The starting design is an 86-residue minibinder that lays two helices across strands and loops of a ChrR cupin-like domain-containing protein.

Target: MNLYDDSHWQEASEYGSGAEKKTLRDENGKKTILLRLPENFHMANHTHVTTEQHFILDGEYKSEGKVYHKGDYQVFSAHENHGPLESEKGALVLVVWDSYQPKN

Starting design: SEERRERIRQLIQDFIEDTREEIRFLPANILQFIRNYLKAKKEAKSGEEARKALERLIELIRQRIKNFIEDITIITESLIRELAKQ

Predicted complex (target, then binder):
Amino acid sequence: MNLYDDSHWQEASEYGSGAEKKTLRDENGKKTILLRLPENFHMANHTHVTTEQHFILDGEYKSEGKVYHKGDYQVFSAHENHGPLESEKGALVLVVWDSYQPKN
Amino acid sequence: SEERRERIRQLIQDFIEDTREEIRFLPANILQFIRNYLKAKKEAKSGEEARKALERLIELIRQRIKNFIEDITIITESLIRELAKQ
């Protein structure tokens, strides 16, 4: 699968309106997706029960007041409240999800 | 066996605790969305701006509820899969 071609894009409704994804791996609760955020994207505060890693491949987004650009890395810890996530110009993000683990 | 029963008790305990945490997060987020809406409504310069602020609030709540359902589904499916192994 080519990460940058126009094939295999699906709606990423879990992130919000206009977000799209390519699913690269989905096995035993472990997921890897390529996430494309549209211009003027907004995702409000939310929680994760699985750890989510972001590798910013292109564009930029603002997360909790801080801007992340191409080449930046961020992790959203499981079992915590996160947000908001915004992108004025759009972004391309490689996203890796861990399997679910109970907090304690 | 005693080991199996203890494992089952731990699986149920983990499910209860993670579910409680998600239930705690949900109203906190919704209340913040409501506070943000009330501020936007107060600052609105027209009825149209106020209406758009309300529409954004409704969409944020809808999306947050979907997030809650997804999280509960993950926790519950994990419990079911682990119980099936016992």

Both helices meet the target's Thr47, Val49 and Tyr100. The first also reaches the target's Asn81 and its tail, from Pro102 to Asn104. All structures and binding outcomes here are computed predictions, not measurements. Each variant is compared with the parent, the best design so far, and its substitutions carry forward only if it ranks higher.

The first variant changes aspartate 71 to asparagine in helix 2, where the aspartate hydrogen-bonds to the target's Thr47 and touches Val49. Predicted binding is improved, making this the parent. Asn71 keeps both contacts and adds a bond to the Thr47 backbone, probably because an amide can donate a hydrogen bond where a carboxylate cannot. The binder's Arg64 also gains a bond to Thr47.

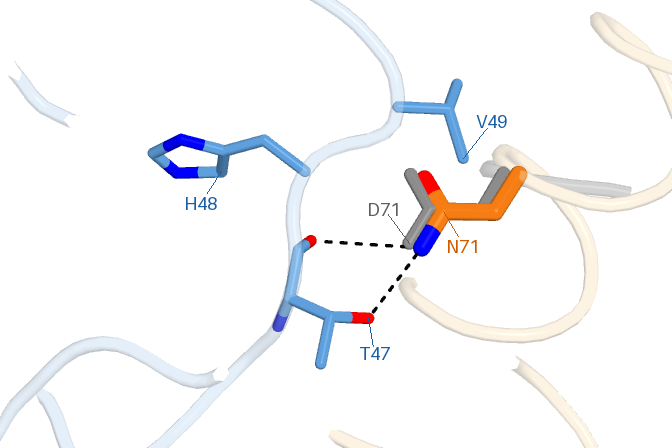
Aspartate 71 to asparagine, with the old side chain gray, the new one orange, and target Thr47, His48 and Val49 blue. Each close-up shows one of several predicted models, with close polar atoms joined by dashes; only those that persist from model to model count as bonds in the text.

In helix 1, glutamate 22 to lysine reverses the charge of another residue that bonds to target Thr47 and rests against Val49. The variant ranks far lower. It cannot be placed reliably on the target, so no contacts are available to explain the drop.

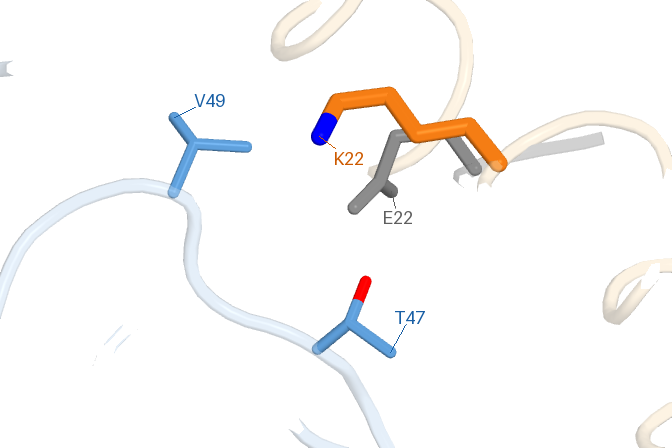
Glutamate 22 to lysine, overlaid on the parent's pose beside target Thr47 and Val49.

Serine 78 to tyrosine enlarges a helix 2 residue that touches the target's Tyr100. This variant ranks higher and becomes the parent. The new ring reaches both Tyr100 and Pro102, and likely covers nonpolar surface that serine is too small to bury.

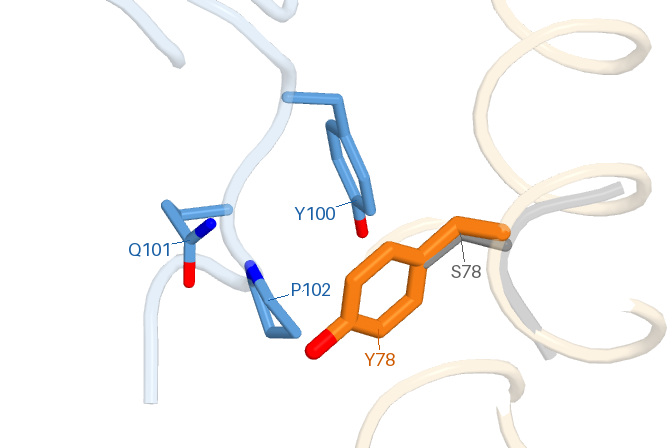
Serine 78 to tyrosine, with target Tyr100, Gln101 and Pro102.

Aspartate 18 to leucine replaces a helix 1 side chain that hydrogen-bonds to target Tyr100 and the Lys103 backbone. Predicted binding is greatly reduced. Leucine touches Pro102 but can form neither bond, which suggests that this site needs a polar partner. The binder's Asp14 also loses Pro102.

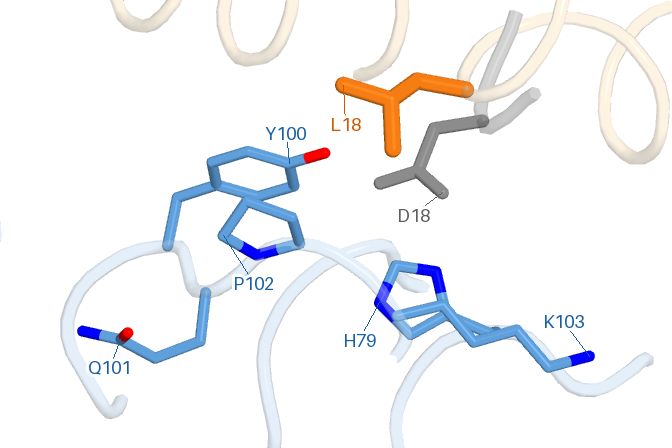
Aspartate 18 to leucine, with target His79 and Tyr100 through Lys103.

Tyrosine 78 to isoleucine exchanges the ring lying against target Tyr100 and Pro102 for a branched aliphatic group. The result ranks far lower, and its position on the target is uncertain. Since tyrosine also outranks serine, the site may reward the reach and flat face of a ring more than hydrophobicity alone.

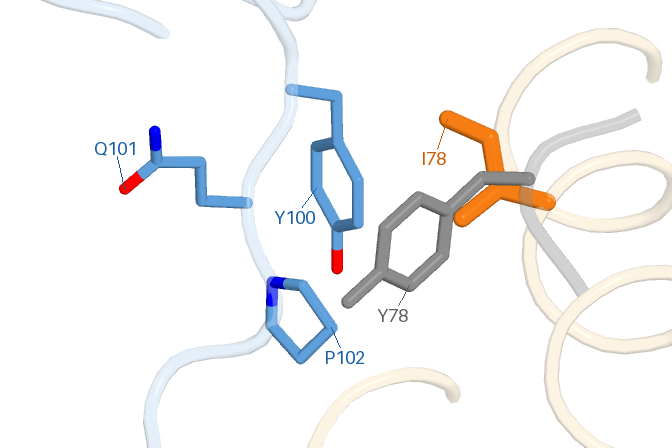
Tyrosine 78 to isoleucine, with target Tyr100, Gln101 and Pro102.

Glutamate 22 to lysine recurs, now in the parent carrying Tyr78, where the glutamate still meets target Thr47 and Val49. It ranks lower. Lysine bonds to Thr47 but leaves Val49, and the binder's Phe25 loses target Thr47, His79 and Glu80. New hydrogen bonds from helix 2 apparently fail to compensate for this disturbance of helix 1.

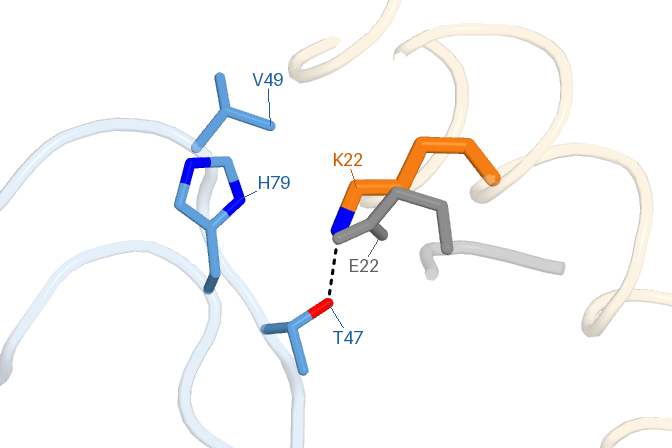
Glutamate 22 to lysine, with target Thr47, Val49 and His79.

The next variant pairs aspartate 14 to isoleucine, beside target Pro102, with isoleucine 75 to leucine, against target Val49 and Tyr100. Predicted binding is sharply reduced. Both new residues keep those partners, but the binder's Glu22 shifts from Thr47 and Val49 to target His79, and its Asp18 loses the bond to the Lys103 backbone. Altered packing may displace these polar contacts, though neither substitution can be singled out.

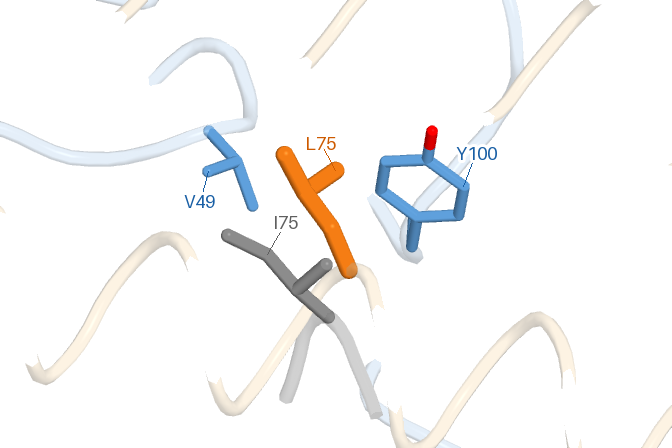
Isoleucine 75 to leucine, with target Val49 and Tyr100.

Phenylalanine 25 to lysine replaces a helix 1 ring that lies across target Thr47, His79, Glu80 and Asn81. The variant ranks lower. Lysine retains Thr47 and bonds to the His79 backbone, while the binder's Glu21 loses its salt bridge to target Lys103. A flexible, charged chain probably covers these strands less well than a ring.

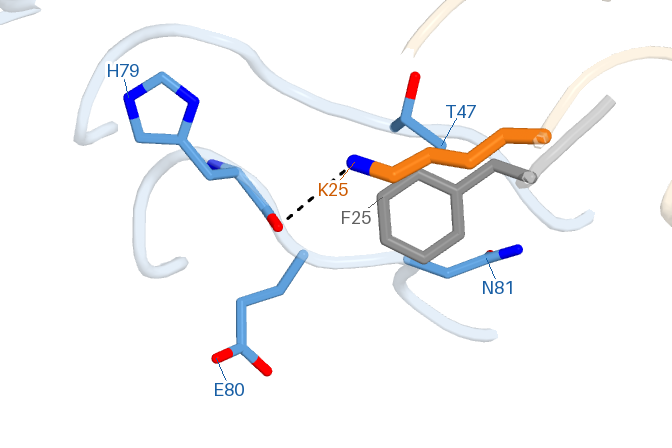
Phenylalanine 25 to lysine, with target Thr47, His79, Glu80 and Asn81.

Phenylalanine 25 to tryptophan alters the same ring, together with glutamate 70 to aspartate at a position that only grazes target Glu14. Predicted binding is improved, and both substitutions enter the parent. Trp25 rests on Thr47 and Asn81, while Asp70 has no lasting partner. The broader ring may fit better, but the contacts do not explain the gain or show which substitution is responsible.

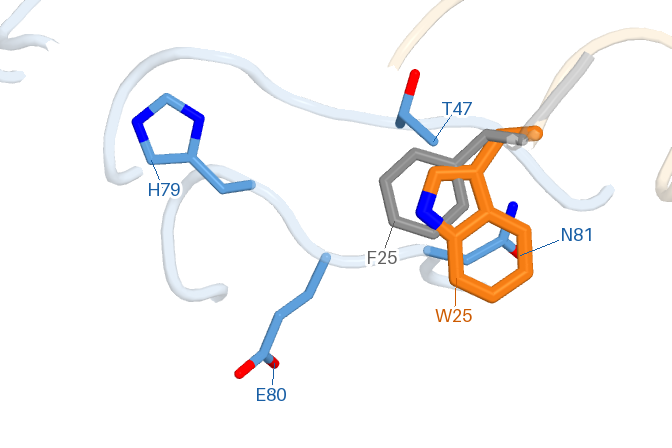
Phenylalanine 25 to tryptophan, with target Thr47, His79, Glu80 and Asn81.

One turn along helix 1, asparagine 29 to leucine replaces an amide that touches target Asn45 and hydrogen-bonds to Asn81. This ranks lower. Leucine lies against Asn45 and His46, while the binder's Arg64 loses His46. The new packing seems a poor exchange for the bond to Asn81.

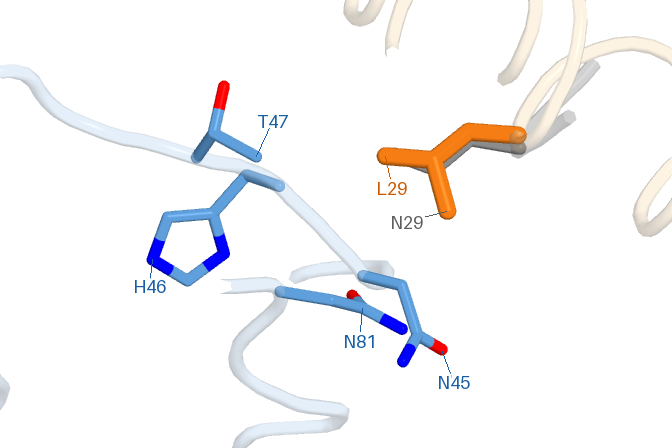
Asparagine 29 to leucine, with target Asn45, His46, Thr47 and Asn81.

Tryptophan 25 to serine comes with arginine 64 to leucine. In the parent, the ring covers target Thr47 and Asn81, and the arginine leans on His46 and bonds to Thr47. The pair ranks far lower. Neither replacement holds a steady contact, and the binder's Glu22 also loses Thr47 and Val49. Both helices appear to loosen around Thr47, although each substitution's share is unknown.

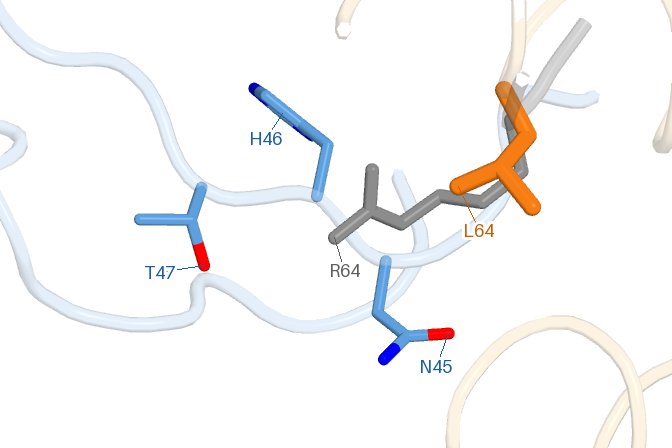
Arginine 64 to leucine, with target Asn45, His46 and Thr47.

Leucine 60 to aspartate puts a charge where helix 2 touches target Ala44. The variant ranks higher and is carried forward. Asp60 keeps that contact and hydrogen-bonds to target His42, against which the binder's Arg56 now settles. The likely benefit is a polar partner for the histidine, which leucine cannot supply.

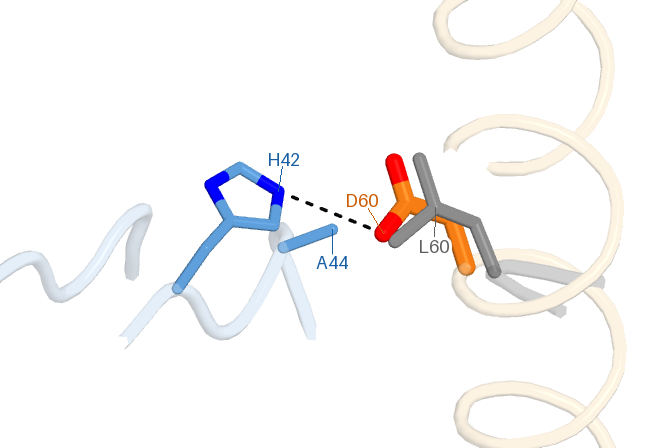
Leucine 60 to aspartate, with target His42 and Ala44.

Aspartate 18 to glutamate lengthens the acid bonded to target Tyr100 and Lys103, while tryptophan 25 to tyrosine changes the ring over Thr47 and Asn81. Together they reduce predicted binding. Glu18 keeps its bonds and adds one to target His79, and Tyr25 bonds to Glu80. However, the binder's Asn29 loses target Asn45 and its Arg64 loses the Thr47 bond, so local gains may come at a cost elsewhere.

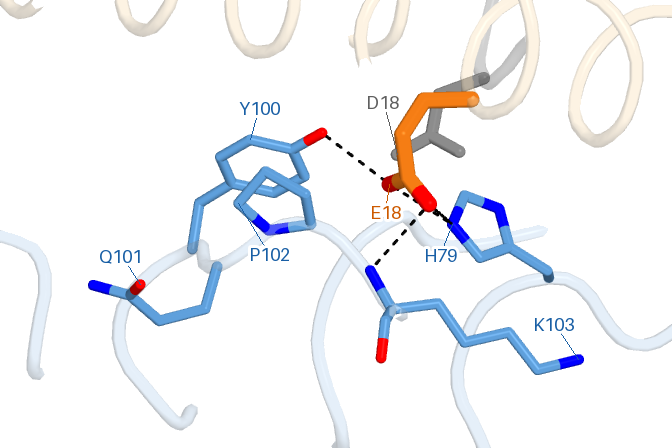
Aspartate 18 to glutamate, with target His79 and Tyr100 through Lys103.

Glutamate 21 to leucine changes a helix 1 residue that only brushes target His79 and Lys103 in this parent. Predicted binding is essentially unchanged, so glutamate stays. Leucine meets both more fully, but the binder's Arg64 loses its bond to Thr47, and the effects may cancel.

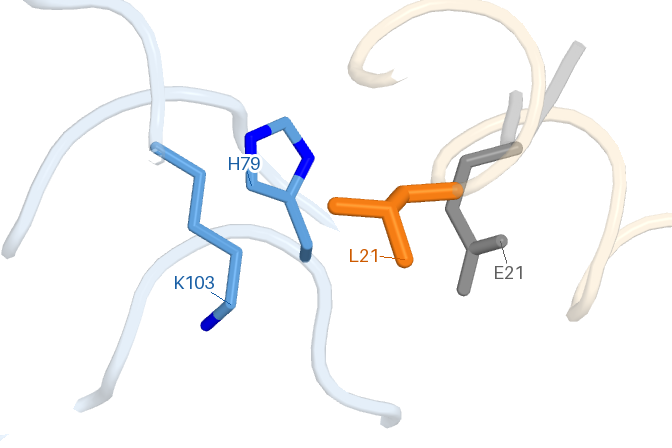
Glutamate 21 to leucine, with target His79 and Lys103.

Aspartate 18 to glutamate, at the link to target Tyr100 and Lys103, is next combined with glutamate 59 to aspartate, where helix 2 skims target Ser17. This variant ranks lower. Glu18 again adds a bond to His79, Asp59 has no steady partner, and the binder's Asn29 again loses Asn45. The longer acid is the common suspect in both pairs, though it is not tested alone.

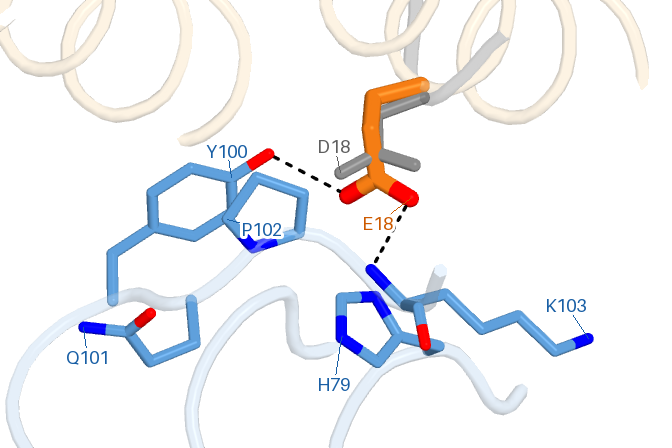
Aspartate 18 to glutamate, beside target His79, Tyr100, Pro102 and Lys103.

Arginine 56 to threonine shortens a helix 2 residue that lies against target His42 and hydrogen-bonds to it. The variant ranks about level with the parent, which is retained. Threonine scarcely reaches His42, suggesting that the arginine's contact contributes little.

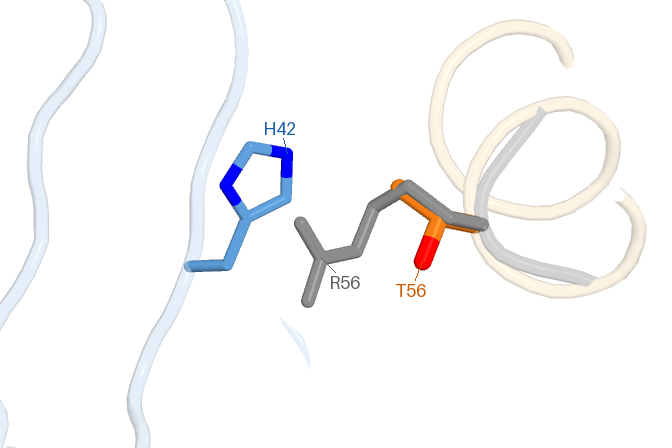
Arginine 56 to threonine, with target His42.

Lysine 66 to leucine removes a charge where helix 2 touches target Ser13. Predicted binding hardly changes, and lysine remains. Leucine makes no persistent contact, so this loop contact is probably peripheral.

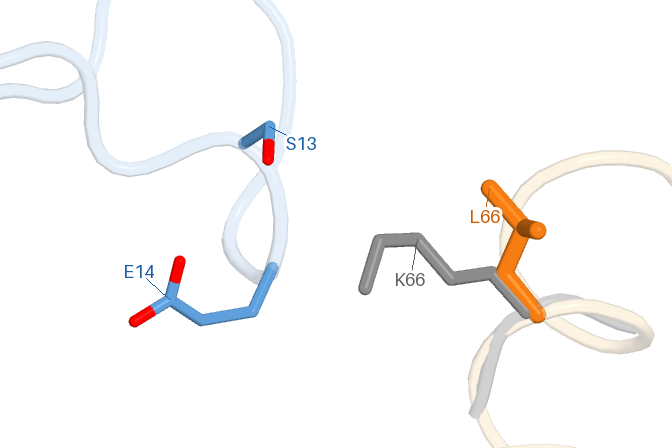
Lysine 66 to leucine, with target Ser13 and Glu14.

Arginine 56 to methionine puts a long, uncharged chain in place of the one bonded to target His42. The ranking is about the same, and the parent stands. Methionine touches His42 without a hydrogen bond, which, like the threonine result, implies that this bond is dispensable.

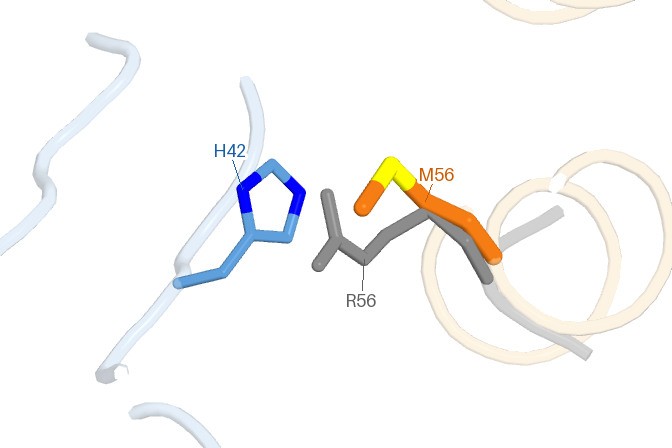
Arginine 56 to methionine, with target His42.

The best design carries Trp25, Asp60, Asp70, Asn71 and Tyr78. It ranks far higher than the start, and its interface is predicted with confidence.

Final design: SEERRERIRQLIQDFIEDTREEIRWLPANILQFIRNYLKAKKEAKSGEEARKALERLIEDIRQRIKNFIDNITIITEYLIRELAKQ

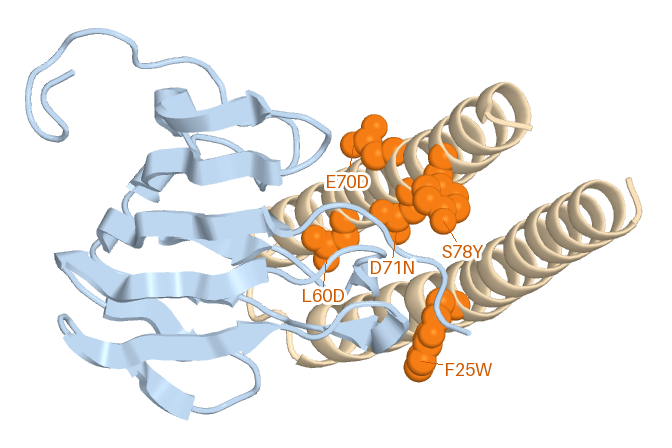
The final complex, with the target pale blue, the binder pale orange and the side chains that differ from the start as orange spheres.

The predictions favor a binder that surrounds the target's Thr47 from both helices, with glutamate at 22, an aromatic ring at 25 and an amide at 71. Arg64 joins this group, though its separate contribution is untested. Toward the target's tail they favor aspartate at binder position 18 and tyrosine at 78, with Ile74 and Ile75 covering target Val49 and Tyr100. Hydrogen-bonding side chains outrank leucine at binder positions 29 and 60, where asparagine meets target Asn81 and aspartate meets His42.

Binder positions 21, 56 and 66 tolerate the substitutions tried. The predictions disfavor lysine at 22 or 25, leucine at 18 and isoleucine at 78. On the weaker evidence of paired substitutions, they also disfavor glutamate at 18, Ile14 with Leu75, and Ser25 with Leu64. Added contacts appear to help most when they leave the existing network around Thr47 and Tyr100 intact.